# Mutations in a minibinder against a Pseudomonadales thioesterase

The target was a thioesterase from Pseudomonadales.

Target sequence: MELGMTLEEITSEGLIVRLPYSDKIVGNPDTGVIHGGAITSLMDQSCGLAVAQAIAPDFDITPTIDLRIDYMKPAEPGKDVYAYVEAYRKTRSVVFARGVAYQTNREDPIAHCVANFMRMGLSKVPWKSNKKDEGAAQ

Starting binder sequence: MDPKEIVKILAAELARFLLKQFSGSSDEEVFDAVFDVVKRTGSLNFDDSADFGDFIIEFSARGNSKDRFKITVRVRRKYQ

All structures and binding outcomes described here were computed by a prediction model, and none was measured experimentally.

## 1. K39L and R74D

Binder K39, in helix 2, had no stable contact, while R74, in strand 3, formed a salt bridge with target E2. With K39L and R74D, the variant came out behind the starting design in the prediction. The model could not place it confidently. Putting an acid opposite E2 may have turned attraction into repulsion, although K39L could also have contributed.

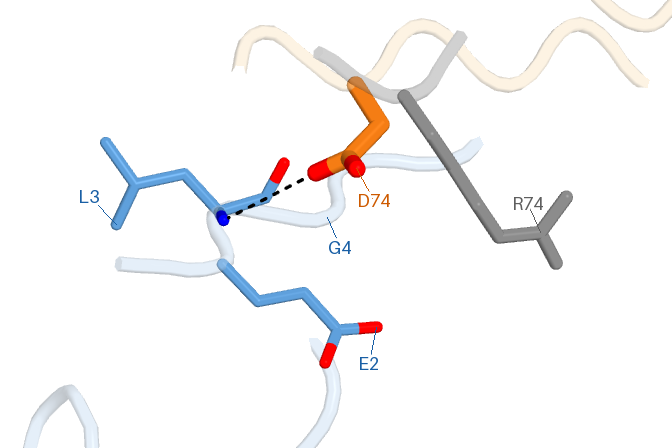
R74D near target E2, L3 and G4, with the old side chain gray, the new one orange and target residues blue. In every panel, a dashed line is a polar contact in that particular model; the text follows the consensus of the predictions, so the two can differ.

## 2. F22Y and D32E

F22Y altered a helix 1 ring lying against target M1, E2 and L3, and D32E lengthened a helix 2 residue with no lasting contact. Predicted binding was essentially unchanged, and the starting design remained the incumbent. The tyrosine touched only L3, while binder R68 gained a salt bridge to target E9, which may have offset the loss.

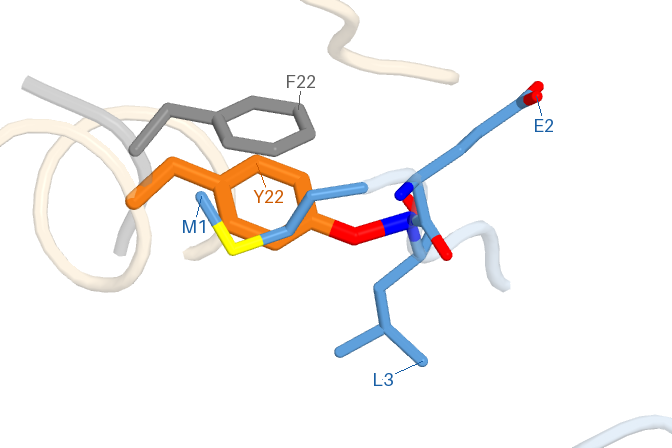
F22Y beside target M1, E2 and L3.

## 3. F17Q and F31L

Binder F17, in helix 1, rested on target Q45, and F31, in helix 2, covered the target's F59, D60 and I61. The variant carrying F17Q and F31L was predicted to bind more tightly and became the incumbent. Q17 hydrogen-bonded to the backbone of Q45, binder Q21 gained a bond to the same residue, and L31 kept F59 and I61. An amide probably suited polar Q45 better than a ring, though neither mutation was tested alone.

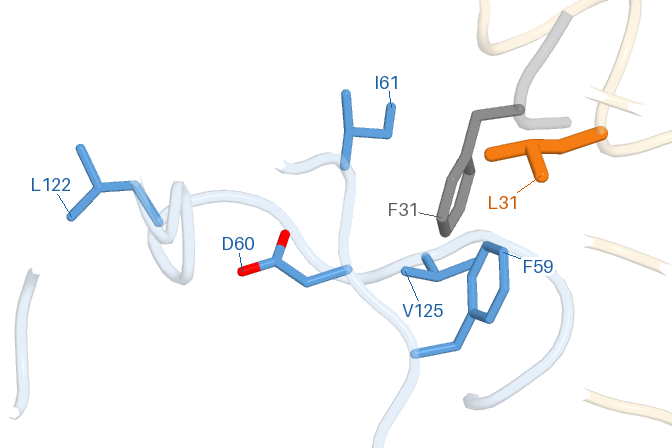
F31L with target F59, D60, I61, L122 and V125.

## 4. I6L, L18T and D67N

In helix 1, I6 contacted target Q53 and L18 contacted target M5; D67, in a binder loop, had no regular partner. Together, I6L, L18T and D67N came out ahead in the prediction and were carried forward. L6 stayed on Q53, T18 grazed target E2, and N67 grazed target E9 and I10. Removing a negative charge near E9 may have helped, but such light contacts did not identify a cause.

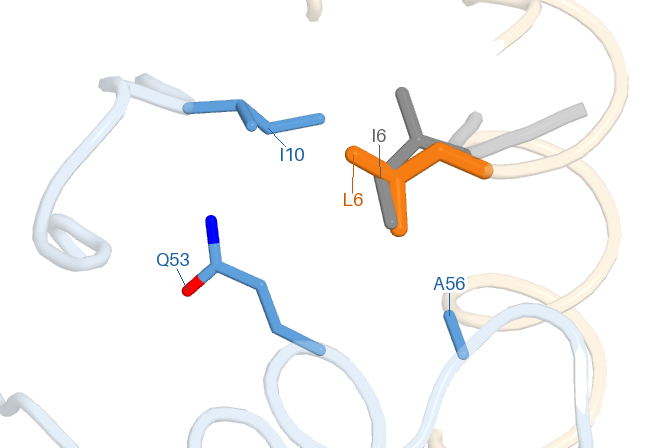
I6L among target I10, Q53 and A56.

## 5. L10E, Q17F and E28D

Binder L10, in helix 1, sat in a largely nonpolar pocket formed by target L7, I10, L49, A52 and Q53. L10E was combined with Q17F, at the hydrogen bond to target Q45, and E28D, at a helix 2 position without stable contacts. Predicted binding was far weaker. E10 reached the backbone of Q53 but lost A52, and F17 could not hydrogen-bond. Burying a charge among hydrophobic side chains was probably costly, compounded by the lost bond.

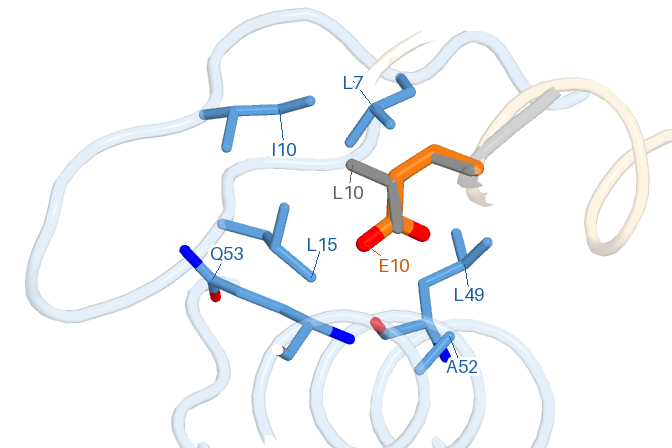
L10E surrounded by target L7, I10, L15, L49, A52 and Q53.

## 6. F35Y, K70N and V73N

Binder F35, in helix 2, lay against target F59, P126 and W127. In strand 3, K70 stood near the similarly charged target R18, and V73 brushed target E2. F35Y, K70N and V73N left the variant behind the incumbent in the prediction. Y35 hydrogen-bonded to the backbone of P126 but left F59 and W127; N70 bonded to target E8, and N73 had no stable contact. The new polar bonds apparently did not repay the lost aromatic packing.

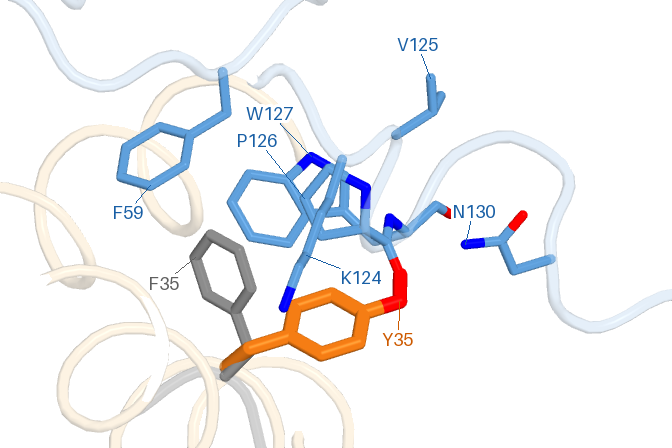
F35Y with target F59, K124, V125, P126, W127 and N130.

## 7. V7P and L14A

V7P and L14A both fell in helix 1, where V7 skimmed target I10 and L14 leaned on target L49. The variant was predicted to bind much more weakly, and no reliable arrangement of the complex emerged. Proline lacks the backbone hydrogen that a helix needs, and alanine is probably too short to reach L49, so either could have been responsible.

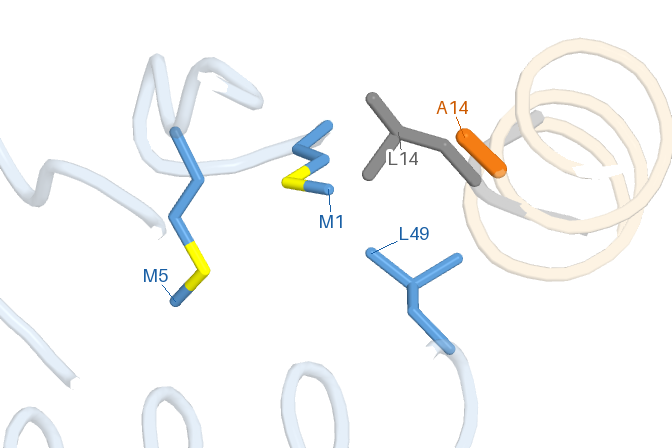
L14A near target M1, M5 and L49.

## 8. V38A and V75F

V38A shortened a helix 2 residue touching target W127, and V75F enlarged a strand 3 residue in faint contact with target E2. The prediction put this variant behind. Both contacts persisted, and binder K39 gained one with target P126. Alanine may have covered the tryptophan less well, but the contacts offered no clear explanation.

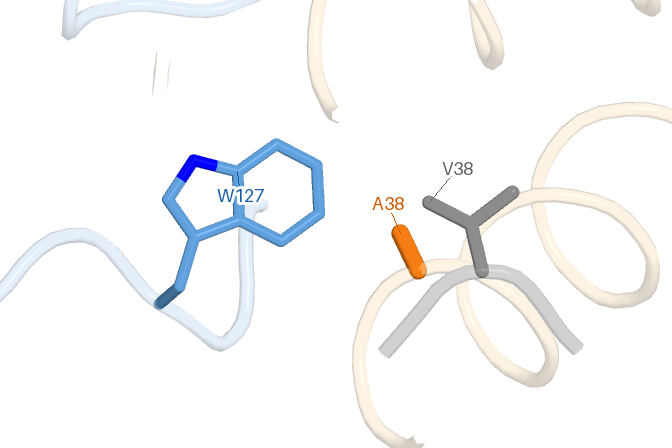
V38A next to target W127.

## 9. Q21N and D27Q

Binder Q21, in helix 1, hydrogen-bonded to target Q45, while D27, in helix 2, touched target I61. With Q21N and D27Q, predicted binding weakened. Q27 retained I61, but N21 only brushed target M1 and Q45, and a salt bridge between binder E5 and target K128 disappeared. Asparagine, one carbon shorter than glutamine, probably could not reach far enough to keep the hydrogen bond.

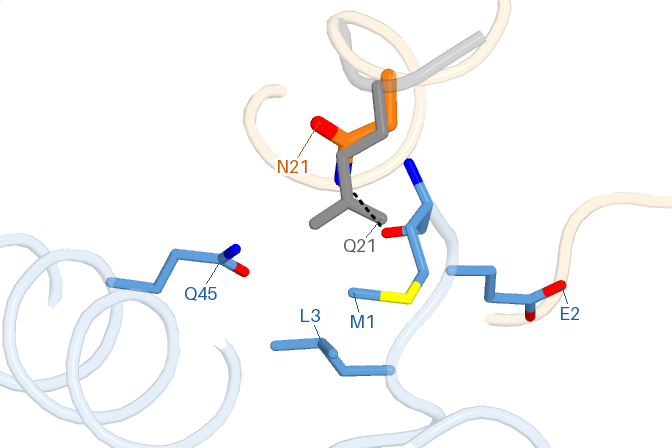
Q21N with target M1, E2, L3 and Q45.

## 10. P3R, F59L and F69V

The binder's P3, in helix 1, and its own F59, in strand 2, had no stable target contacts, whereas F69, in strand 3, rested on target I10. The variant with P3R, F59L and F69V came out ahead in the prediction and replaced the incumbent. V69 kept I10 and added a backbone hydrogen bond to target E8; R3 grazed I10, and L59 still had no partner. Valine favors strands and may have improved pairing with the target's strand, though its share was not isolated.

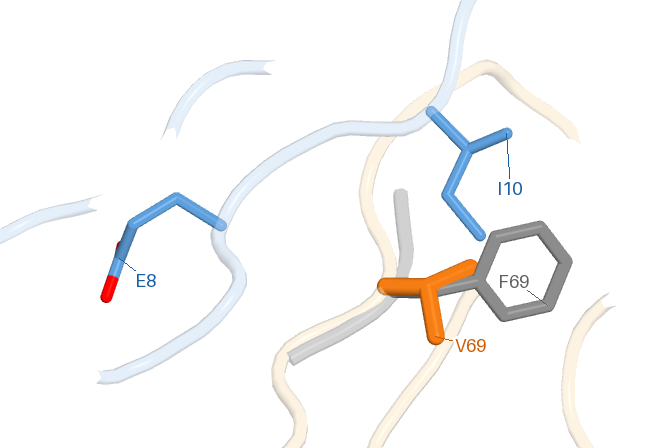
F69V beside target E8 and I10.

## 11. L6I and F35D

L6I restored the original residue opposite target Q53, and F35D replaced the ring then touching target F59, K124 and P126. This variant was predicted to bind more weakly. I6 kept Q53, while D35 held P126 and hydrogen-bonded to the backbone of target W127 but lost F59 and K124. As with tyrosine, a new hydrogen bond seemed a poor exchange for contact with F59.

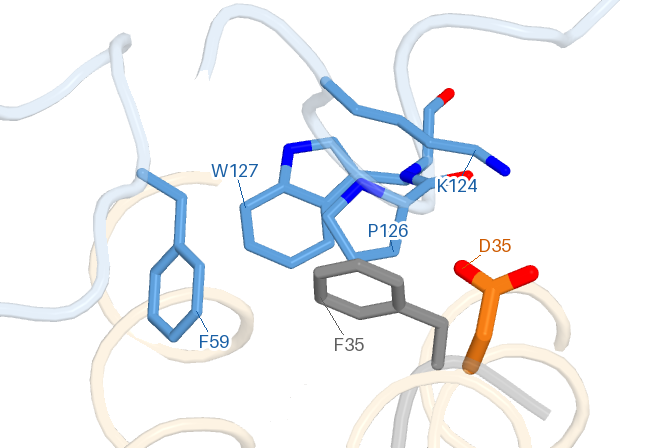
F35D among target F59, K124, P126 and W127.

## 12. L10F and F35L

Binder L10 was enclosed by target L7, I10, L15, A52 and Q53, and F35 lay on target F59, K124 and P126. L10F with F35L fell far behind in the prediction. F10 gained target L49 but lost A52, and binder L6 lost Q53, suggesting that the ring was too bulky for the pocket. L35 touched target P126 and W127 but, like the earlier replacements, missed F59. Hydrophobicity alone was apparently insufficient without the appropriate shape.

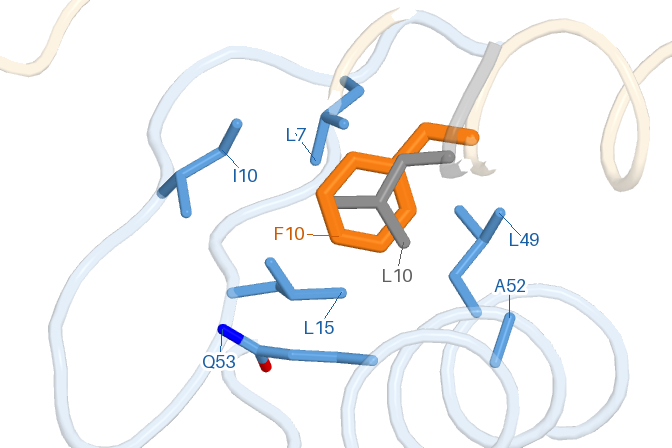
L10F within target L7, I10, L15, L49, A52 and Q53.

## 13. L6Y and R68S

L6Y placed a ring where leucine had met target Q53, and R68S shortened a loop residue in marginal contact with target E8. Predicted binding was weaker than the incumbent's. Y6 kept Q53 and added target A56, while S68 still grazed E8. The contacts did not account for the decline, although losing a positive charge beside the acidic E8 may have mattered.

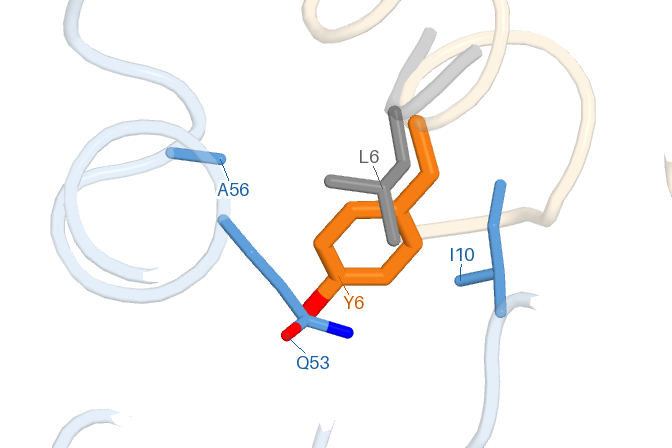
L6Y near target I10, Q53 and A56.

## 14. F22R and K70R

Binder F22 rested on target E2, while K70 touched target T6 and formed a salt bridge with target E8, close to the target's R18. With F22R and K70R, the variant was predicted to bind much more tightly and became the incumbent. R22 only skimmed E2, R70 retained T6 and the salt bridge, and binder T72 gained contact with T6. Arginine plausibly suited these acidic neighbors, but the small changes in contacts did not explain so large a gain.

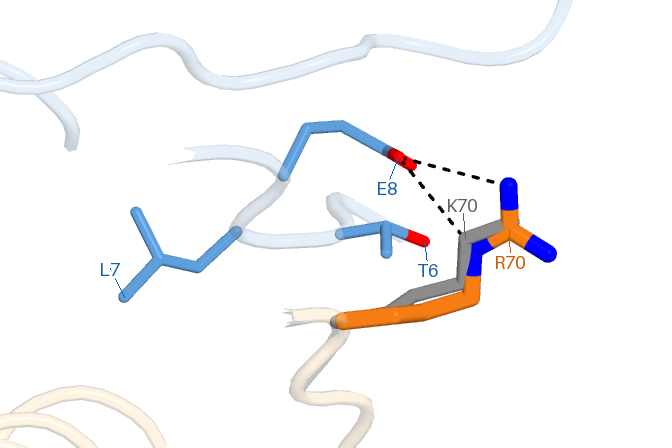
K70R alongside target T6, L7 and E8.

## 15. E28V and V69I

Binder E28 had no stable partner, and V69 touched target I10 while pairing with the backbone of target E8. E28V and V69I came out about level in the prediction and were not retained. V28 grazed target I61, I69 kept valine's interactions and added target E9, and binder R22 formed a salt bridge with target E2. Isoleucine, branched like valine, probably supported the same strand pairing.

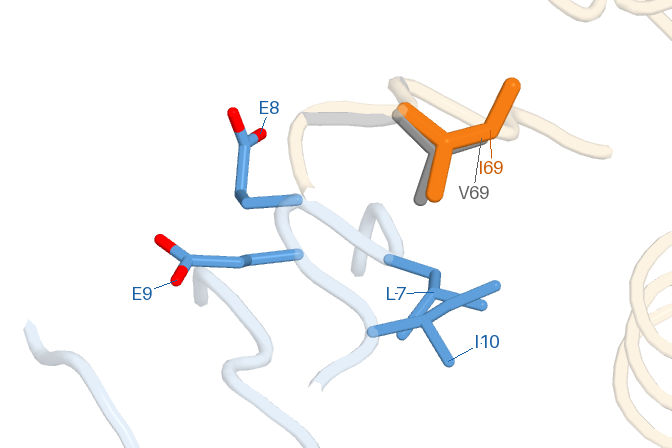
V69I with target L7, E8, E9 and I10.

## 16. L14M and T18R

L14M and T18R changed successive turns of helix 1, where L14 touched target L49 and T18 touched target E2. The variant came out behind in the prediction. M14 kept L49 and added target L7. The new arginine hydrogen-bonded to target Q45 and the backbone of target M5, but binder Q17 and Q21 each lost a hydrogen bond to Q45. Its long side chain may have displaced these glutamines.

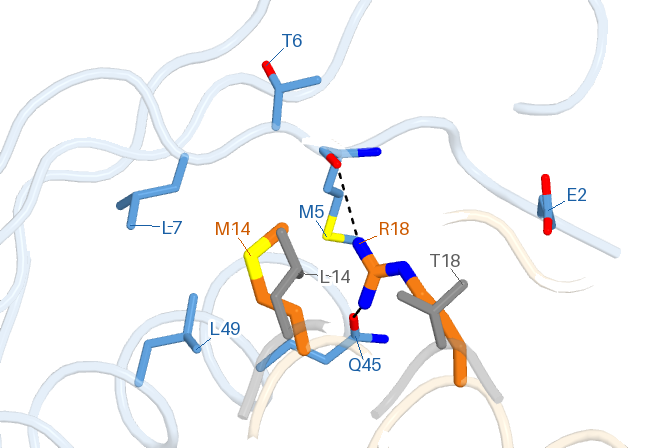
L14M and T18R among target E2, M5, T6, L7, Q45 and L49.

## 17. T18R and E28V

T18R, at the contact with target E2, was next paired with E28V, at a position with no lasting contact. Predicted binding was far weaker, and the binder shifted on the target. The arginine again bonded to the backbone of target M5, while binder Q17 lost a hydrogen bond to target Q45 and R70 left target T6. Because E28V had been tolerated in variant 15, T18R was the likelier cause.

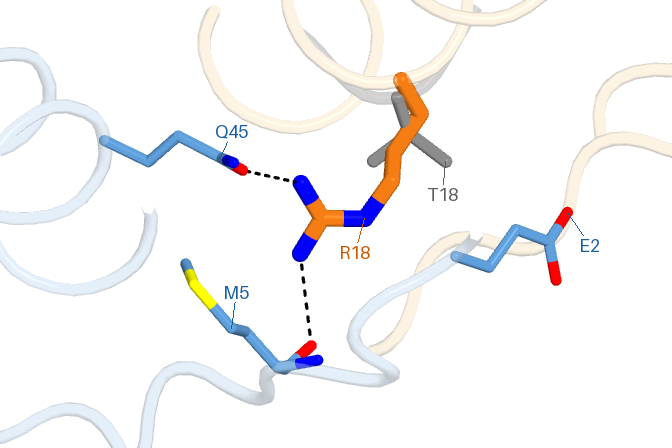
T18R near target E2, M5 and Q45.

## 18. L31F, V69I and T72V

Binder L31 touched target I61, V69 met target E8 and I10, and T72, in strand 3, lay on target T6. The combination of L31F, V69I and T72V was predicted to bind more weakly. F31 spread over target F59, D60 and I61, and I69 and V72 kept their predecessors' contacts, but binder R70 lost T6. Since V69I had been tolerated earlier, suspicion fell on the bulkier ring or the loss of threonine's hydroxyl.

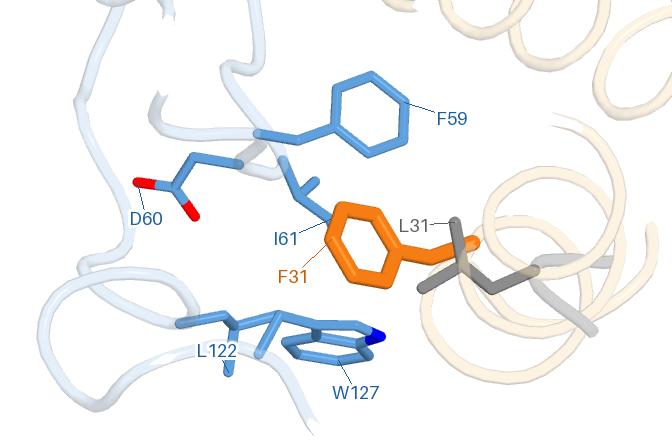
L31F with target F59, D60, I61, L122 and W127.

## The resulting design and what the target favored

Variant 14 was the best overall, combining its mutations with those of variants 3, 4 and 10. It came out far ahead of the starting design in the prediction, with a confidently modelled interface.

Final binder sequence: MDRKELVKILAAELARQTLKQRSGSSDEEVLDAVFDVVKRTGSLNFDDSADFGDFIIELSARGNSKNRVRITVRVRRKYQ

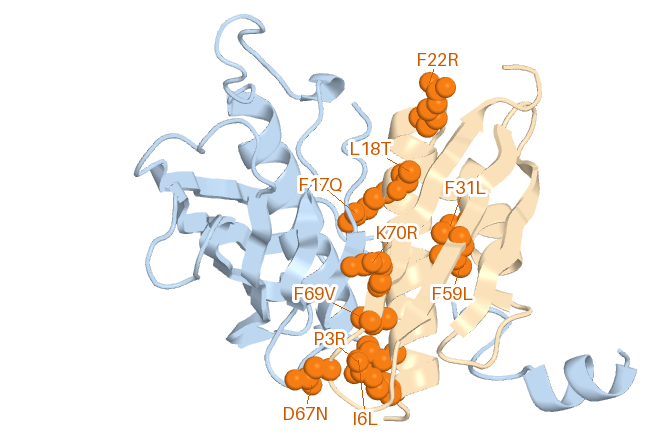
The final complex, with the target pale blue, the binder pale orange and side chains that differ from the start as orange spheres.

Because mutations were made in groups, the preferences of individual positions remained inferences. On binder helix 1, the predictions favored leucine at position 10 in the pocket around target L7, I10 and A52, flanked by leucines at 6 and 14 against target Q53 and L49. Target Q45 was best served by glutamines at 17 and 21, with a small threonine at 18. On helix 2, they favored phenylalanine at 35 against target F59, P126 and W127, leucine at 31 against target I61, and valine at 38 against W127.

Along the target's strand, the favored design paired backbones through binder N67, V69 and I71, with valine or isoleucine acceptable at 69. Arginines at 22 and 70, near target E2 and E8, accompanied the largest predicted gain.

The predictions argued against a charge or a ring at binder position 10, any tested replacement of F35, arginine at 18, a shorter amide at 21, an acid facing target E2, and proline within helix 1. Extra contacts were seldom favored when they came at the expense of existing hydrophobic packing or the hydrogen bonds to target Q45.